# Antibody Substitutions at a Charged Helical Site on an EthD Domain-Containing Protein

## Target and site

The target is an EthD domain-containing protein from an Acidobacteriota bacterium, and the chain shown may be one domain of it. The binder is an antibody Fv, a heavy-chain and a light-chain variable domain. All structures here are computed models, and every verdict on binding comes from a calculated estimate of the interface, not a measurement. Residues are numbered sequentially along each chain as shown.

Target sequence: MCYNHEKNNGGNIMYVIRNVFKCKPGKAKAAIDKFKAAHALMSDMNLGERILVDEVASFWTVVVEVTVDDLAAFGQAMQDRGSREDVQSAMSGYMDLVDSGYREVFRVA

Starting binder: VH: QVQLQESGAEVMKPGASVKISCKATGYTLKNYTIEWMKQRPGGGLEYIGEIILKYDKTYYNEKFKGKATFTADTSSNTAYMQLSSLTSEDSAVYYCARLYNSVYYWGQGTTLTVSS VL: DIELTQSPATLSVTPGDSVSLSCRASQSVKKYLHWYQQKSHEPPRLLIKYASTSESGIPSRFSGSGSGTDFTLSINSVETEDFGMYFCGQRYKRAVTFGGGTKLEIK

This is the structural model for those sequences.
């Protein structure tokens, strides 16, 4: 399942956004719990998100992956929710669980 | 087209329990949230709570803890709200609703009458 | 919980009049205030989201303004189909709460 913007004017193009979190030793589960709580509060957005963990990769890696058809619309939708007190509270303290991270965006062939 | 269809009106005696259904068509319930609301005659809306199936979470407004219980059956694409220990204060119209991309999709409402 | 106070409780107007409905929050909800219309025996219909953004298909005579604690729904040149109840609702903080409503009725 993926995030669907109400109108797609860019044809049939889809993007995969991967937010990669390199968590501190033993802190991946706590980070995942915060991501799940925040995403539950944004259930009005048909996010279609997947939360992945390392199977064979760097230890304590968490990836939050979303497939979208409009990067700008998705970004705006996330900003609209990001200032909500309940969302901010759910994410409180997550930076203490993470050493580093990066974002990748891929276009679906 | 996305639709939510609620079960029909109920007339119940005090002390009984009732289970109101909310059947979704046009989307898969398992990936969304169903919100439940109460509206007494001439009154405003009260938020009862919500069920988030993707993460197996429920939230109940403190006022309704112990009164309302949410469940769902993904095979029938139907959400349920059970109200227990009914009193005349529970007489109201009950709505299930889904907020998708800032648009509410509402069921037609279930009228519950609790008469002594 | 965040209380929403709507005023006036009732507005009696003639079609063609312009009106403003007030919603005040007990604490800031930033822009996360929504306006709904409800006609007799119908579920609520979303009119304005995020204080000022019109929902798709809503007539342009409806507009919203405000942020923080004070919000206004304006209806320019009321039409006969506009009579009914109007509610504000906040989705900034749990629990989700609604105002008591303003009844718009024909004079």
């Amino acid at each position: 399942m993926c995030y669907n913007h109400e109108k797609n004017n860019g044809g049939n193009i889809m993007y995969v956004i991967r937010n990669v979190f390199k968590c501190k030793p033993g802190k991946a589960k706590a980070a995942i719990d915060k991501f799940k709580a925040a995403h539950a509060l944004m259930s009005d957005m048909n996010l279609g998100e997947r939360i992945l963990v390392d199977e064979v990769a760097s230890f304590w890696t968490v990836v939050v992956e979303v497939t979208v058809d409009d990067l700008a619309a998705f970004g705006q939708a996330m900003q609209d929710r990001g200032s909500r007190e309940d969302v901010q509270s759910a994410m409180s303290g997550y930076m203490d669980l993470v050493d580093s991270g990066y974002r990748e965006v891929f276009r679906v062939a | 087209q996305v639709q939510l269809q609620e079960s029909g009106a109920e007339v119940m005696k005090p002390g009984a329990s009732v289970k109101i259904s909310c059947k979704a068509t046009g989307y898969t319930l398992k990936n969304y949230t169903i919100e439940w609301m109460k509206q007494r005659p001439g009154g405003g809306l009260e938020y009862i709570g919500e069920i988030i199936l993707k993460y197996d979470k429920t939230y109940y407004n403190e006022k309704f803890k112990g009164k309302a219980t949410f469940t769902a059956d993904t095979s029938s694409n139907t959400a349920y709200m059970q109200l227990s220990s009914l009193t005349s204060e529970d007489s109201a119209v009950y709505y299930c609703a889904r907020l998708y991309n800032s648009v509410y999709y509402w069921g037609q409402g279930t009228t519950l009458t609790v008469s002594s | 919980d965040i209380e929403l106070t709507q005023s006036p409780a009732t507005l009696s107007v003639t079609p063609g009049d312009s009106v403003s409905l007030s919603c005040r929050a007990s604490q800031s909800v930033k822009k996360y205030l929504h306006w709904y219309q409800q006609k007799s025996h119908e579920p609520p219909r979303l009119l304005i989201k995020y204080a000022s953004t019109s929902e798709s298909g809503i007539p342009s005579r409806f507009s919203g303004s405000g942020s923080g604690t004070d919000f206004t729904l304006s209806i320019n040149s009321v039409e006969t189909e506009d009579f009914g109840m109007y509610f504000c609702g906040q989705r900034y903080k749990r629990a989700v709460t609604f105002g008591g409503g303003t009844k718009l009725e024909i004079k």

The site is mostly helical. One part runs from target Lys36 to Met45 and presents small or nonpolar residues (Ala37, Ala40, Leu41) beside polar and charged ones (Lys36, His39, Ser43, Asp44). A second part, target Gln79 to Asp86, is densely charged, with Asp80, Glu85 and Asp86 interleaved with Arg81 and Arg84. Target Asn46 and Glu49 lie in a nearby loop.

In the starting model, the heavy chain covers the first part and the loop. Heavy-chain Tyr55 lies across Lys36, His39, Ala40 and Glu49, and heavy-chain Lys54 pairs with Glu49. The light chain covers the charged part, where light-chain Lys31 pairs with Asp80 and light-chain Tyr92 rests on Arg84 and Glu85. This design is the first reference.

## Step 1: heavy-chain Ile52→Pro and Tyr55→Asp, light-chain Tyr50→Arg

Two substitutions fall in CDR-H2, where heavy-chain Ile52 rests on target Ala40, and Tyr55 contacts Lys36, His39, Ala40 and Glu49, with a hydrogen bond to Glu49. The third is in CDR-L2, where light-chain Tyr50 hydrogen-bonds to target Arg81.

The set falls far behind the reference in the prediction, and the reference stands. The model does not place the variant reliably, so its new contacts cannot be read. One likely problem is that Asp55 would bring negative charge to the negatively charged Glu49.

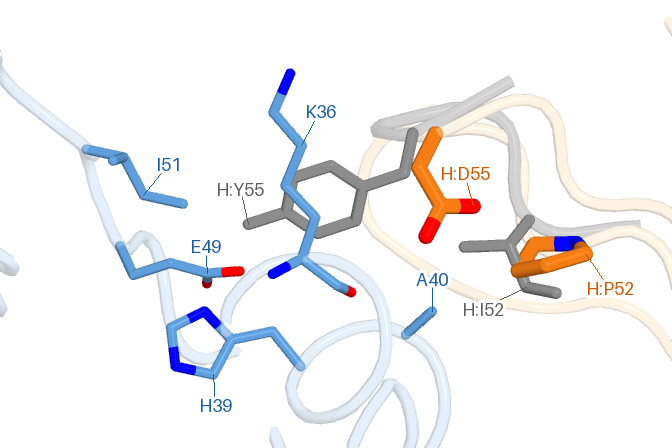
Heavy-chain Tyr55→Asp and Ile52→Pro near target Lys36, His39, Ala40, Glu49 and Ile51, with old side chains in gray, new ones in orange and target residues in blue. The close-ups each come from a single predicted structure, whose polar contacts are dashed; the discussion ignores those that don't recur across predictions.

## Step 2: heavy-chain Asn101→Leu, light-chain Tyr32→Phe

Heavy-chain Asn101, in CDR-H3, hydrogen-bonds to target Glu6 and shares a backbone-to-backbone hydrogen bond with Asp44. Light-chain Tyr32, in CDR-L1, lies against Asp80, Ser83 and Arg84, and its side chain hydrogen-bonds to the backbone of Asp80.

The calculation disfavors the pair, a plain predicted loss, and the reference is kept. The variant's pose is too uncertain to list contacts. Both new side chains are nonpolar and cannot hydrogen-bond, which may explain the loss, though the two effects are not separated.

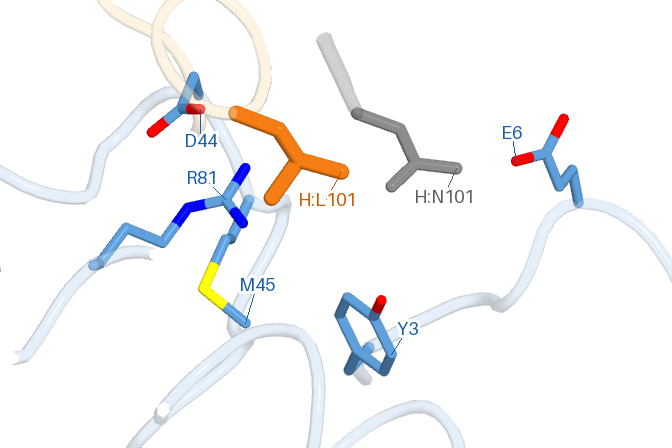
Heavy-chain Asn101→Leu near target Tyr3, Glu6, Asp44, Met45 and Arg81.

## Step 3: heavy-chain Tyr100→Phe, light-chain Lys31→Gly and Tyr92→Val

Heavy-chain Tyr100, in CDR-H3, rests on target Asn46. Light-chain Lys31, in CDR-L1, forms a salt bridge with Asp80, while light-chain Tyr92, in CDR-L3, covers Arg84 and Glu85.

This is a large predicted loss, so the reference does not change. No dependable placement is available for the new residues. Glycine at light-chain 31 removes the positive charge facing Asp80, a plausible contributor, but the combination assigns no blame.

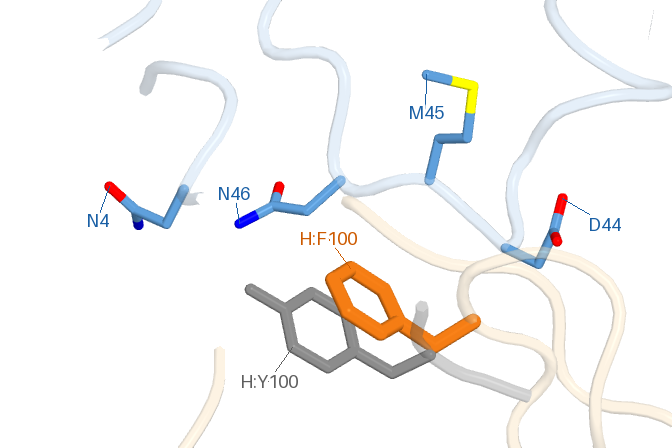
Heavy-chain Tyr100→Phe near target Asn4, Asp44, Met45 and Asn46.

## Step 4: light-chain Lys30→Arg and Tyr92→Gln

Light-chain Lys30, in CDR-L1, only grazes target Ser83. Tyr92 is again the residue resting on Arg84 and Glu85.

The double variant comes out far behind in the prediction, and the reference carries on unchanged. Its modelled pose is not firm enough to interpret. Lysine to arginine keeps the charge, whereas glutamine gives up an aromatic ring. The latter looks the likelier cause, but this step cannot isolate it.

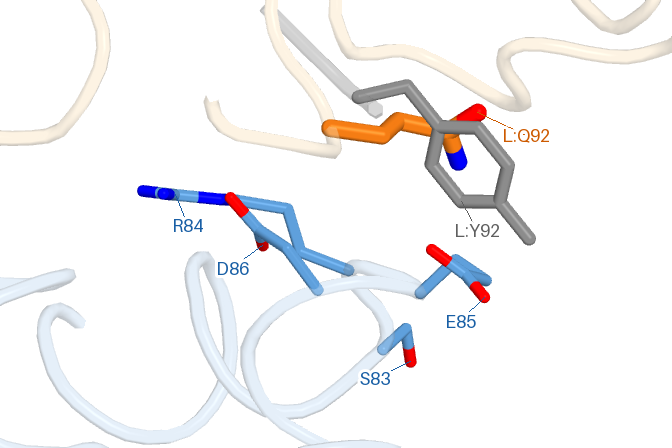
Light-chain Tyr92→Gln near target Ser83, Arg84, Glu85 and Asp86.

## Step 5: heavy-chain Tyr32→Lys, Tyr55→Phe and Leu99→His

The three substitutions span the heavy-chain CDRs. Tyr32 rests on target Asn46, Tyr55 spans Lys36 to Glu49 with its hydrogen bond to Glu49, and Leu99 sits against Asp44.

Strongly disfavored by the calculation, the triple variant is set aside. The model gives no reliable view of the replacements. Phenylalanine at 55 keeps the ring but loses the hydroxyl that can hydrogen-bond to Glu49, one possible reason among three changes.

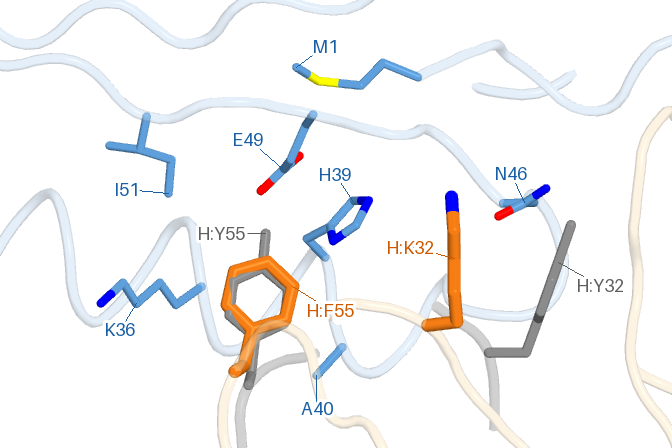
Heavy-chain Tyr55→Phe and Tyr32→Lys near target Met1, Lys36, His39, Ala40, Asn46, Glu49 and Ile51.

## Step 6: light-chain Arg94→Gly

Light-chain Arg94, in CDR-L3, lies against target Leu41. This substitution stands alone.

The result is a large predicted loss, and the reference keeps Arg94. The variant's pose is not trustworthy, but glycine has no side chain with which to cover the target here, which probably matters.

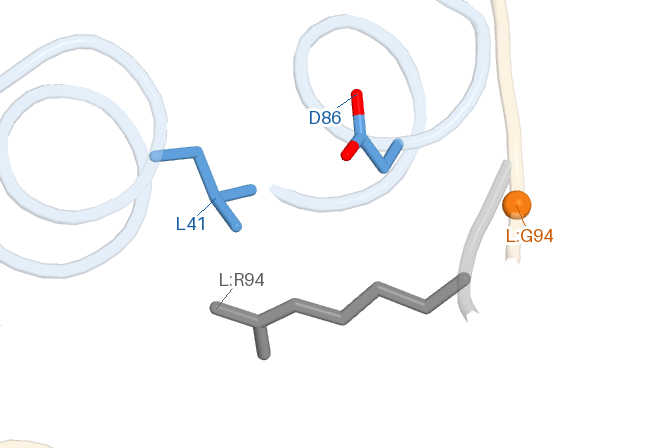
Light-chain Arg94→Gly near target Leu41 and Asp86.

## Step 7: light-chain Tyr92→Phe

Also made alone, this substitution removes only the hydroxyl of light-chain Tyr92, whose modelled contacts are with target Arg84 and Glu85.

The prediction scarcely separates the variant from the reference, and tyrosine is retained. Phe92 still rests on Arg84, and its backbone hydrogen-bonds to that residue. Elsewhere, heavy-chain Lys57 gains contact with Ala40, while light-chain Tyr50 loses its hydrogen bond to Arg81. The near-tie suggests that the ring matters more than the hydroxyl at this position.

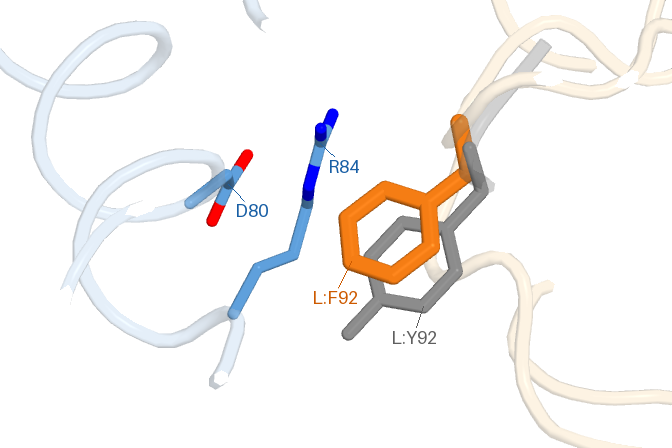
Light-chain Tyr92→Phe near target Asp80 and Arg84.

## Step 8: heavy-chain Asn31→Asp, Lys54→Arg and Tyr100→Glu

Heavy-chain Asn31, in CDR-H1, has no steady contact with the target. Lys54 forms a salt bridge with target Glu49 and hydrogen-bonds to its backbone, and Tyr100 rests on Asn46.

The triple variant comes out ahead in the prediction by a plain margin. All three substitutions are carried forward in a new reference.

Asp31 now rests on target Met1. Arg54 makes only slight contact with Met1, and Glu100 lies at the edge of Lys7 and Asp44. The backbone of heavy-chain Ser102 gains a hydrogen bond to Asp44, while light-chain Tyr50 loses its bond to Arg81. These contacts do not clearly explain the gain, and no single substitution can claim it.

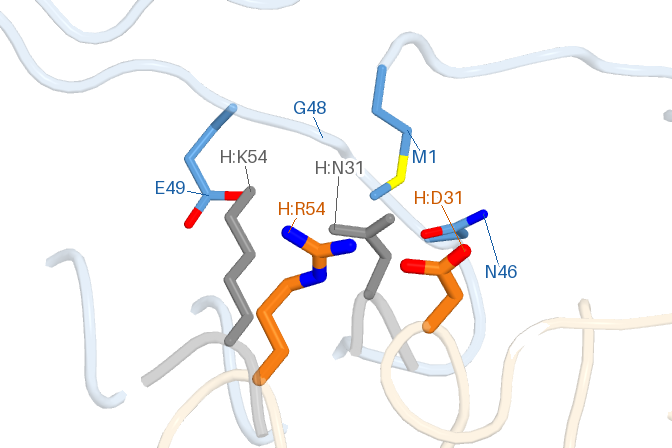
Heavy-chain Lys54→Arg and Asn31→Asp near target Met1, Asn46, Gly48 and Glu49.

## Step 9: heavy-chain Tyr59→Gln, light-chain Tyr50→Ala

Heavy-chain Tyr59, in CDR-H2, has no steady target contact. In this reference, light-chain Tyr50 lies against target Asp80.

The pair comes out behind in the prediction, plainly rather than drastically, so the reference holds. Gln59 does gain a side-chain hydrogen bond to the backbone of Ala40, and light-chain Tyr32 gains one to Asp80. But Ala50 touches nothing steadily, and the pose shifts: heavy-chain Tyr55 leaves Ala40, Ser102 loses its bond to Asp44, and light-chain Lys31 no longer rests on Asp80. The lost contacts probably outweigh the new bonds.

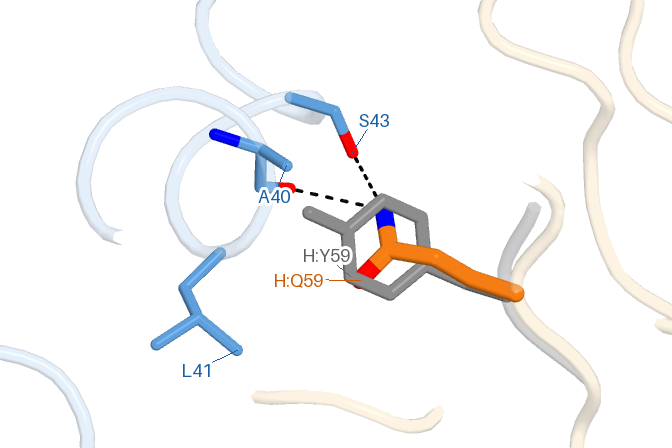
Heavy-chain Tyr59→Gln near target Ala40, Leu41 and Ser43.

## Step 10: light-chain Arg94→Leu

In the current reference, light-chain Arg94 forms a salt bridge with target Asp86 but also sits near Arg84, which has the same charge. Leucine replaces it in a single substitution.

The calculation favors leucine, a plain predicted gain, and Leu94 joins the reference.

Leu94 still rests against Asp86. Heavy-chain Asn101 now contacts Arg81, and its backbone hydrogen-bonds to Arg84 in place of its backbone pairing with Asp44. Heavy-chain Asp31 moves from Met1 to Asn46, and Leu99 leaves Asp44. Relief of the repulsion near Arg84 is a likely reason, and leucine, unlike glycine, keeps a side chain at the surface.

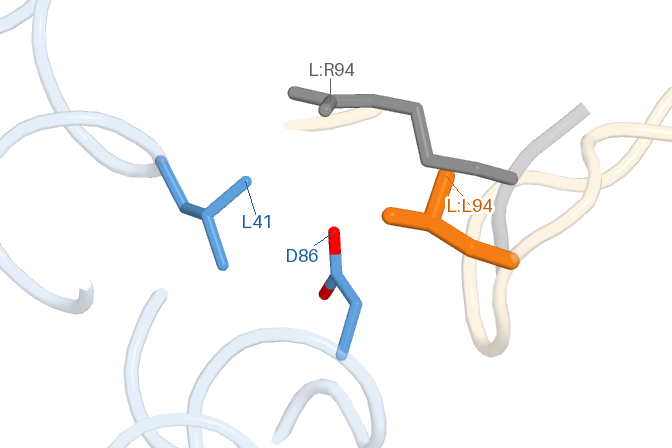
Light-chain Arg94→Leu near target Leu41 and Asp86.

## Step 11: heavy-chain Ser102→Gly

Heavy-chain Ser102, near the end of CDR-H3, makes only marginal contact with target Arg84.

Glycine brings a plain predicted loss, and serine stays in the reference. The backbone of Gly102 hydrogen-bonds to Asp44, heavy-chain Tyr59 reaches Leu41, and light-chain Tyr32 gains contacts with Asp80 and Ser83. However, neighboring heavy-chain Asn101 loses its contacts with Arg81 and Arg84. Glycine's greater flexibility may unsettle the loop, so a residue with little contact of its own can still matter.

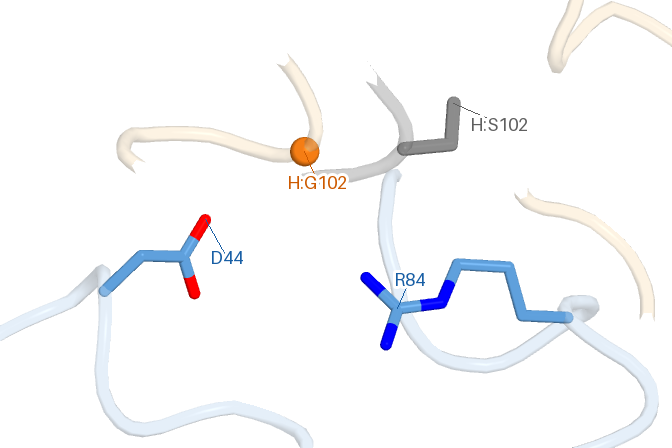
Heavy-chain Ser102→Gly near target Asp44 and Arg84.

## Step 12: heavy-chain Tyr55→Asn and Asn101→Ile, light-chain Tyr32→Arg

All three original residues are well engaged. Heavy-chain Tyr55 contacts target His39, Ala40, Ser43 and Glu49, and Asn101 bonds with Asp44 and Arg84 and rests on Arg81. Light-chain Tyr32 touches Ser83 and Arg84 and hydrogen-bonds to the backbone of Asp80.

The combination is far behind in the prediction, leaving the reference as it is. The replacements have no dependable modelled position. Arg32 would add positive charge close to target Arg84, a probable penalty, but the other two changes may cost as much.

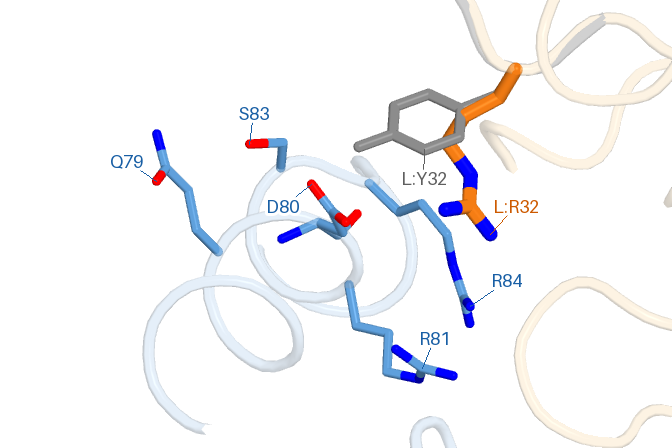
Light-chain Tyr32→Arg near target Gln79, Asp80, Arg81, Ser83 and Arg84.

## Step 13: heavy-chain Ile52→Phe and Lys57→Ile

Both positions are in CDR-H2, facing the first helical part. Heavy-chain Ile52 rests on target Ala40, which Lys57 only skims.

The pair is favored by the calculation, again by a plain margin, and both substitutions enter the reference.

Phe52 covers Ala40 and Ser43, and Ile57 settles against Lys36 and Ala40. Heavy-chain Tyr32 regains contact with Asn46, including a hydrogen bond, and Asp31 returns to Met1, while Tyr55 gives up His39 and Ala40. Greater nonpolar coverage around Ala40 is the likely benefit, shared between two substitutions that are not tested apart.

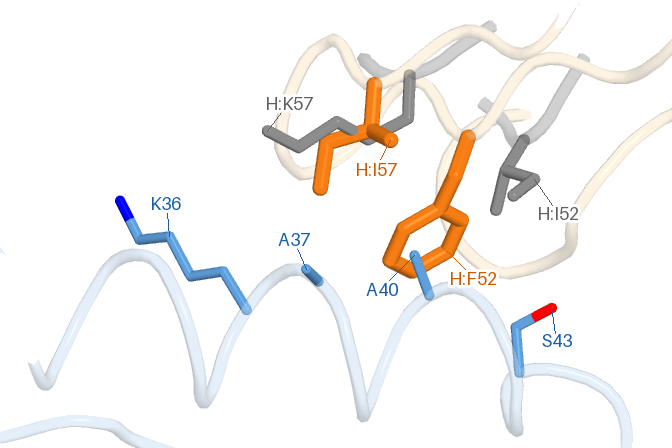
Heavy-chain Ile52→Phe and Lys57→Ile near target Lys36, Ala37, Ala40 and Ser43.

## Step 14: heavy-chain Thr28→Asn and Thr33→Gly, light-chain Ala95→Pro

Heavy-chain Thr28 and light-chain Ala95 have no steady target contact. Heavy-chain Thr33, in CDR-H1, is busier: its side chain hydrogen-bonds to the backbone of target Ala40 and to Ser43, and its backbone also bonds to Ser43.

The set gives a large predicted loss, and the reference is unaltered. The variant's pose cannot be read with confidence. Losing the threonine side chain is a natural suspect, though a proline in CDR-L3 could also disturb its loop.

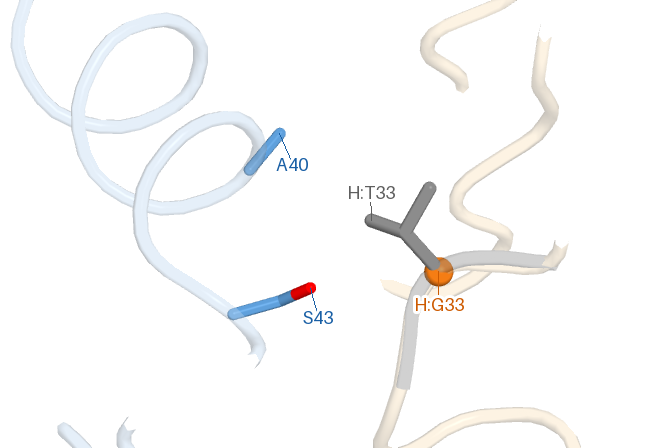
Heavy-chain Thr33→Gly near target Ala40 and Ser43.

## Step 15: heavy-chain Thr33→Gly

The same glycine is now tested alone, against the same threonine contacts with target Ala40 and Ser43.

It too lands far behind the reference, which retains Thr33. The placement is again unreliable, but this substitution is evidently enough by itself to produce a large predicted loss. Glycine lacks the hydroxyl that bonds to the helix, which fits both results.

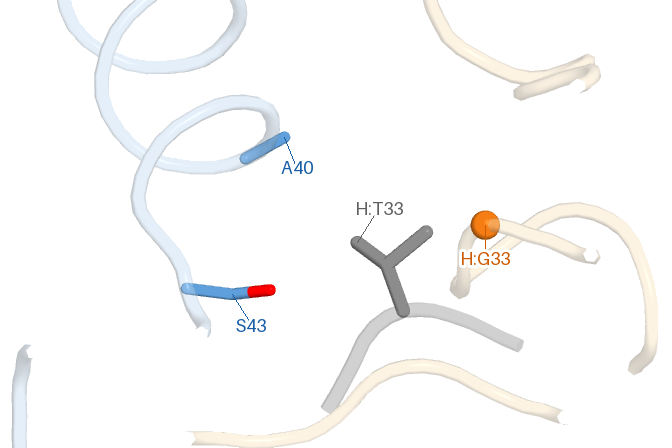
Heavy-chain Thr33→Gly, as a single substitution, near target Ala40 and Ser43.

## Step 16: heavy-chain Tyr32→His and Asn101→Trp, light-chain Tyr50→Trp

Heavy-chain Tyr32 rests on and hydrogen-bonds to target Asn46. Asn101 shares a backbone-to-backbone hydrogen bond with Asp44, and light-chain Tyr50 lies against Asp80.

The calculation strongly disfavors the trio, and the reference remains. The binder adopts a different pose: His32 has no steady contact, Trp101 rests on Asn46, and Trp50 contacts Asp44 and hydrogen-bonds to its backbone. The bulk of the two tryptophans may force the change, but the contacts do not show which substitution drives it.

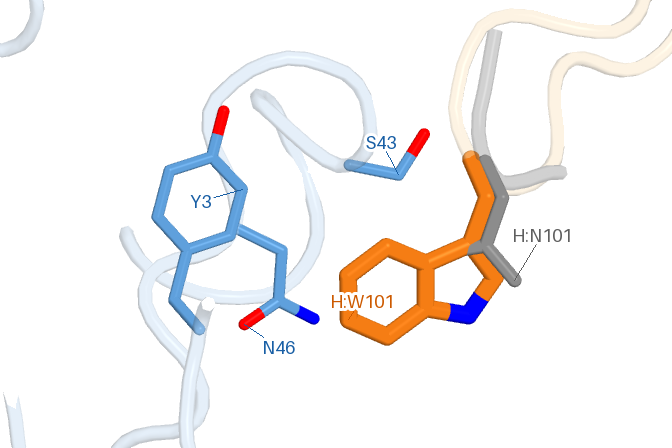
Heavy-chain Asn101→Trp near target Tyr3, Ser43 and Asn46.

## Step 17: heavy-chain Tyr55→Phe

Here heavy-chain Tyr55 rests on target Lys36 and Glu49 and hydrogen-bonds to Glu49. Phenylalanine, seen earlier within a triple variant, is now tried alone.

The outcome is a large predicted loss, and Tyr55 stays. Phe55 lies against Asp33, Lys36 and Ala37, the pose shifts, and heavy-chain Asp31 and Tyr32 lose their contacts with Met1 and Asn46. The missing hydroxyl, and with it the bond to Glu49, is the likely cause.

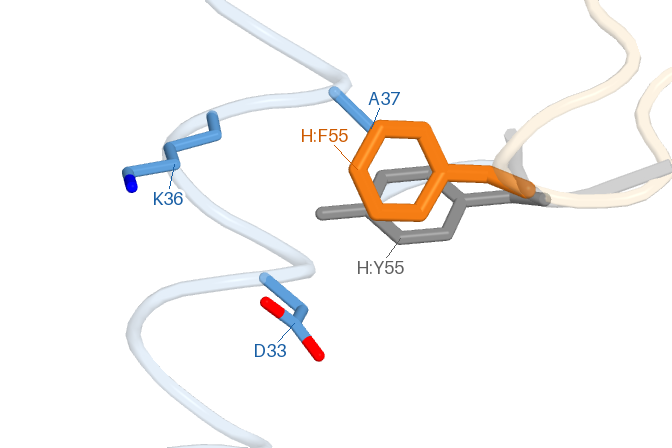
Heavy-chain Tyr55→Phe near target Asp33, Lys36 and Ala37.

## The best design

The best design is the reference left standing after step 17. It carries heavy-chain Asn31→Asp, Ile52→Phe, Lys54→Arg, Ile57 in place of Lys57, and Tyr100→Glu, with light-chain Arg94→Leu. It comes out far ahead of the starting binder in the prediction, and its modelled interface is held with moderate confidence.

Best design: VH: QVQLQESGAEVMKPGASVKISCKATGYTLKDYTIEWMKQRPGGGLEYIGEIFLRYDITYYNEKFKGKATFTADTSSNTAYMQLSSLTSEDSAVYYCARLENSVYYWGQGTTLTVSS VL: DIELTQSPATLSVTPGDSVSLSCRASQSVKKYLHWYQQKSHEPPRLLIKYASTSESGIPSRFSGSGSGTDFTLSINSVETEDFGMYFCGQRYKLAVTFGGGTKLEIK

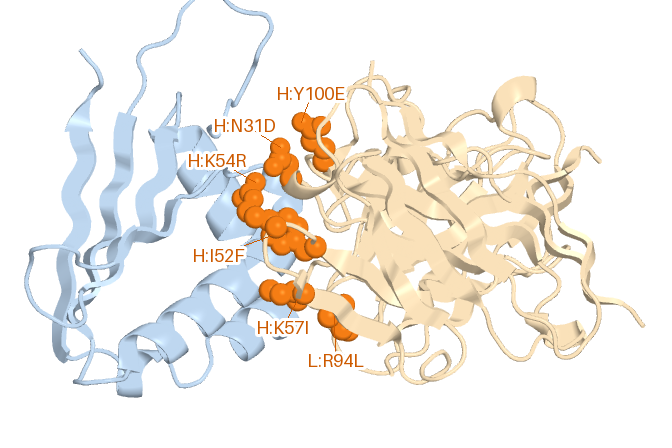
The whole modelled complex, with the target in pale blue, the binder in pale orange and the side chains that differ from the start as orange spheres.

## What this target wants from a binder

Against the first helical part, the predictions favor a heavy chain that combines nonpolar cover with precise hydrogen bonds. Heavy-chain Thr33 and Tyr55 are the clearest anchors, because Thr33→Gly and Tyr55→Phe each bring a large predicted loss alone. Position 33 needs a hydroxyl-bearing side chain near target Ala40 and Ser43. Position 55 needs a ring with a hydroxyl that can reach Glu49. Phenylalanine at 52 and isoleucine at 57 suit the surface around Ala40, as a pair.

Against the charged part, the light chain does best with side chains matched to their neighbors. Leucine is favored over arginine at 94, near target Arg84 and Asp86, while glycine there fares badly. An aromatic ring suits position 92, where tyrosine and phenylalanine are nearly equal, and valine and glutamine appear only in disfavored sets. Lys31 opposite Asp80 and Tyr32 beside Asp80 and Arg84 also look worth keeping, though their replacements are never tested alone.

In CDR-H3, Ser102 is preferred to glycine. Asn101 appears best left in place, since leucine, isoleucine and tryptophan all occur in losing combinations. The gain from Asp31, Arg54 and Glu100 belongs to the three together.

What the predictions advise against is placing like charges together, stripping contact positions to glycine, and trading away a hydroxyl that bonds to the target. A new hydrogen bond is no guarantee of a gain if the rest of the interface shifts to make it.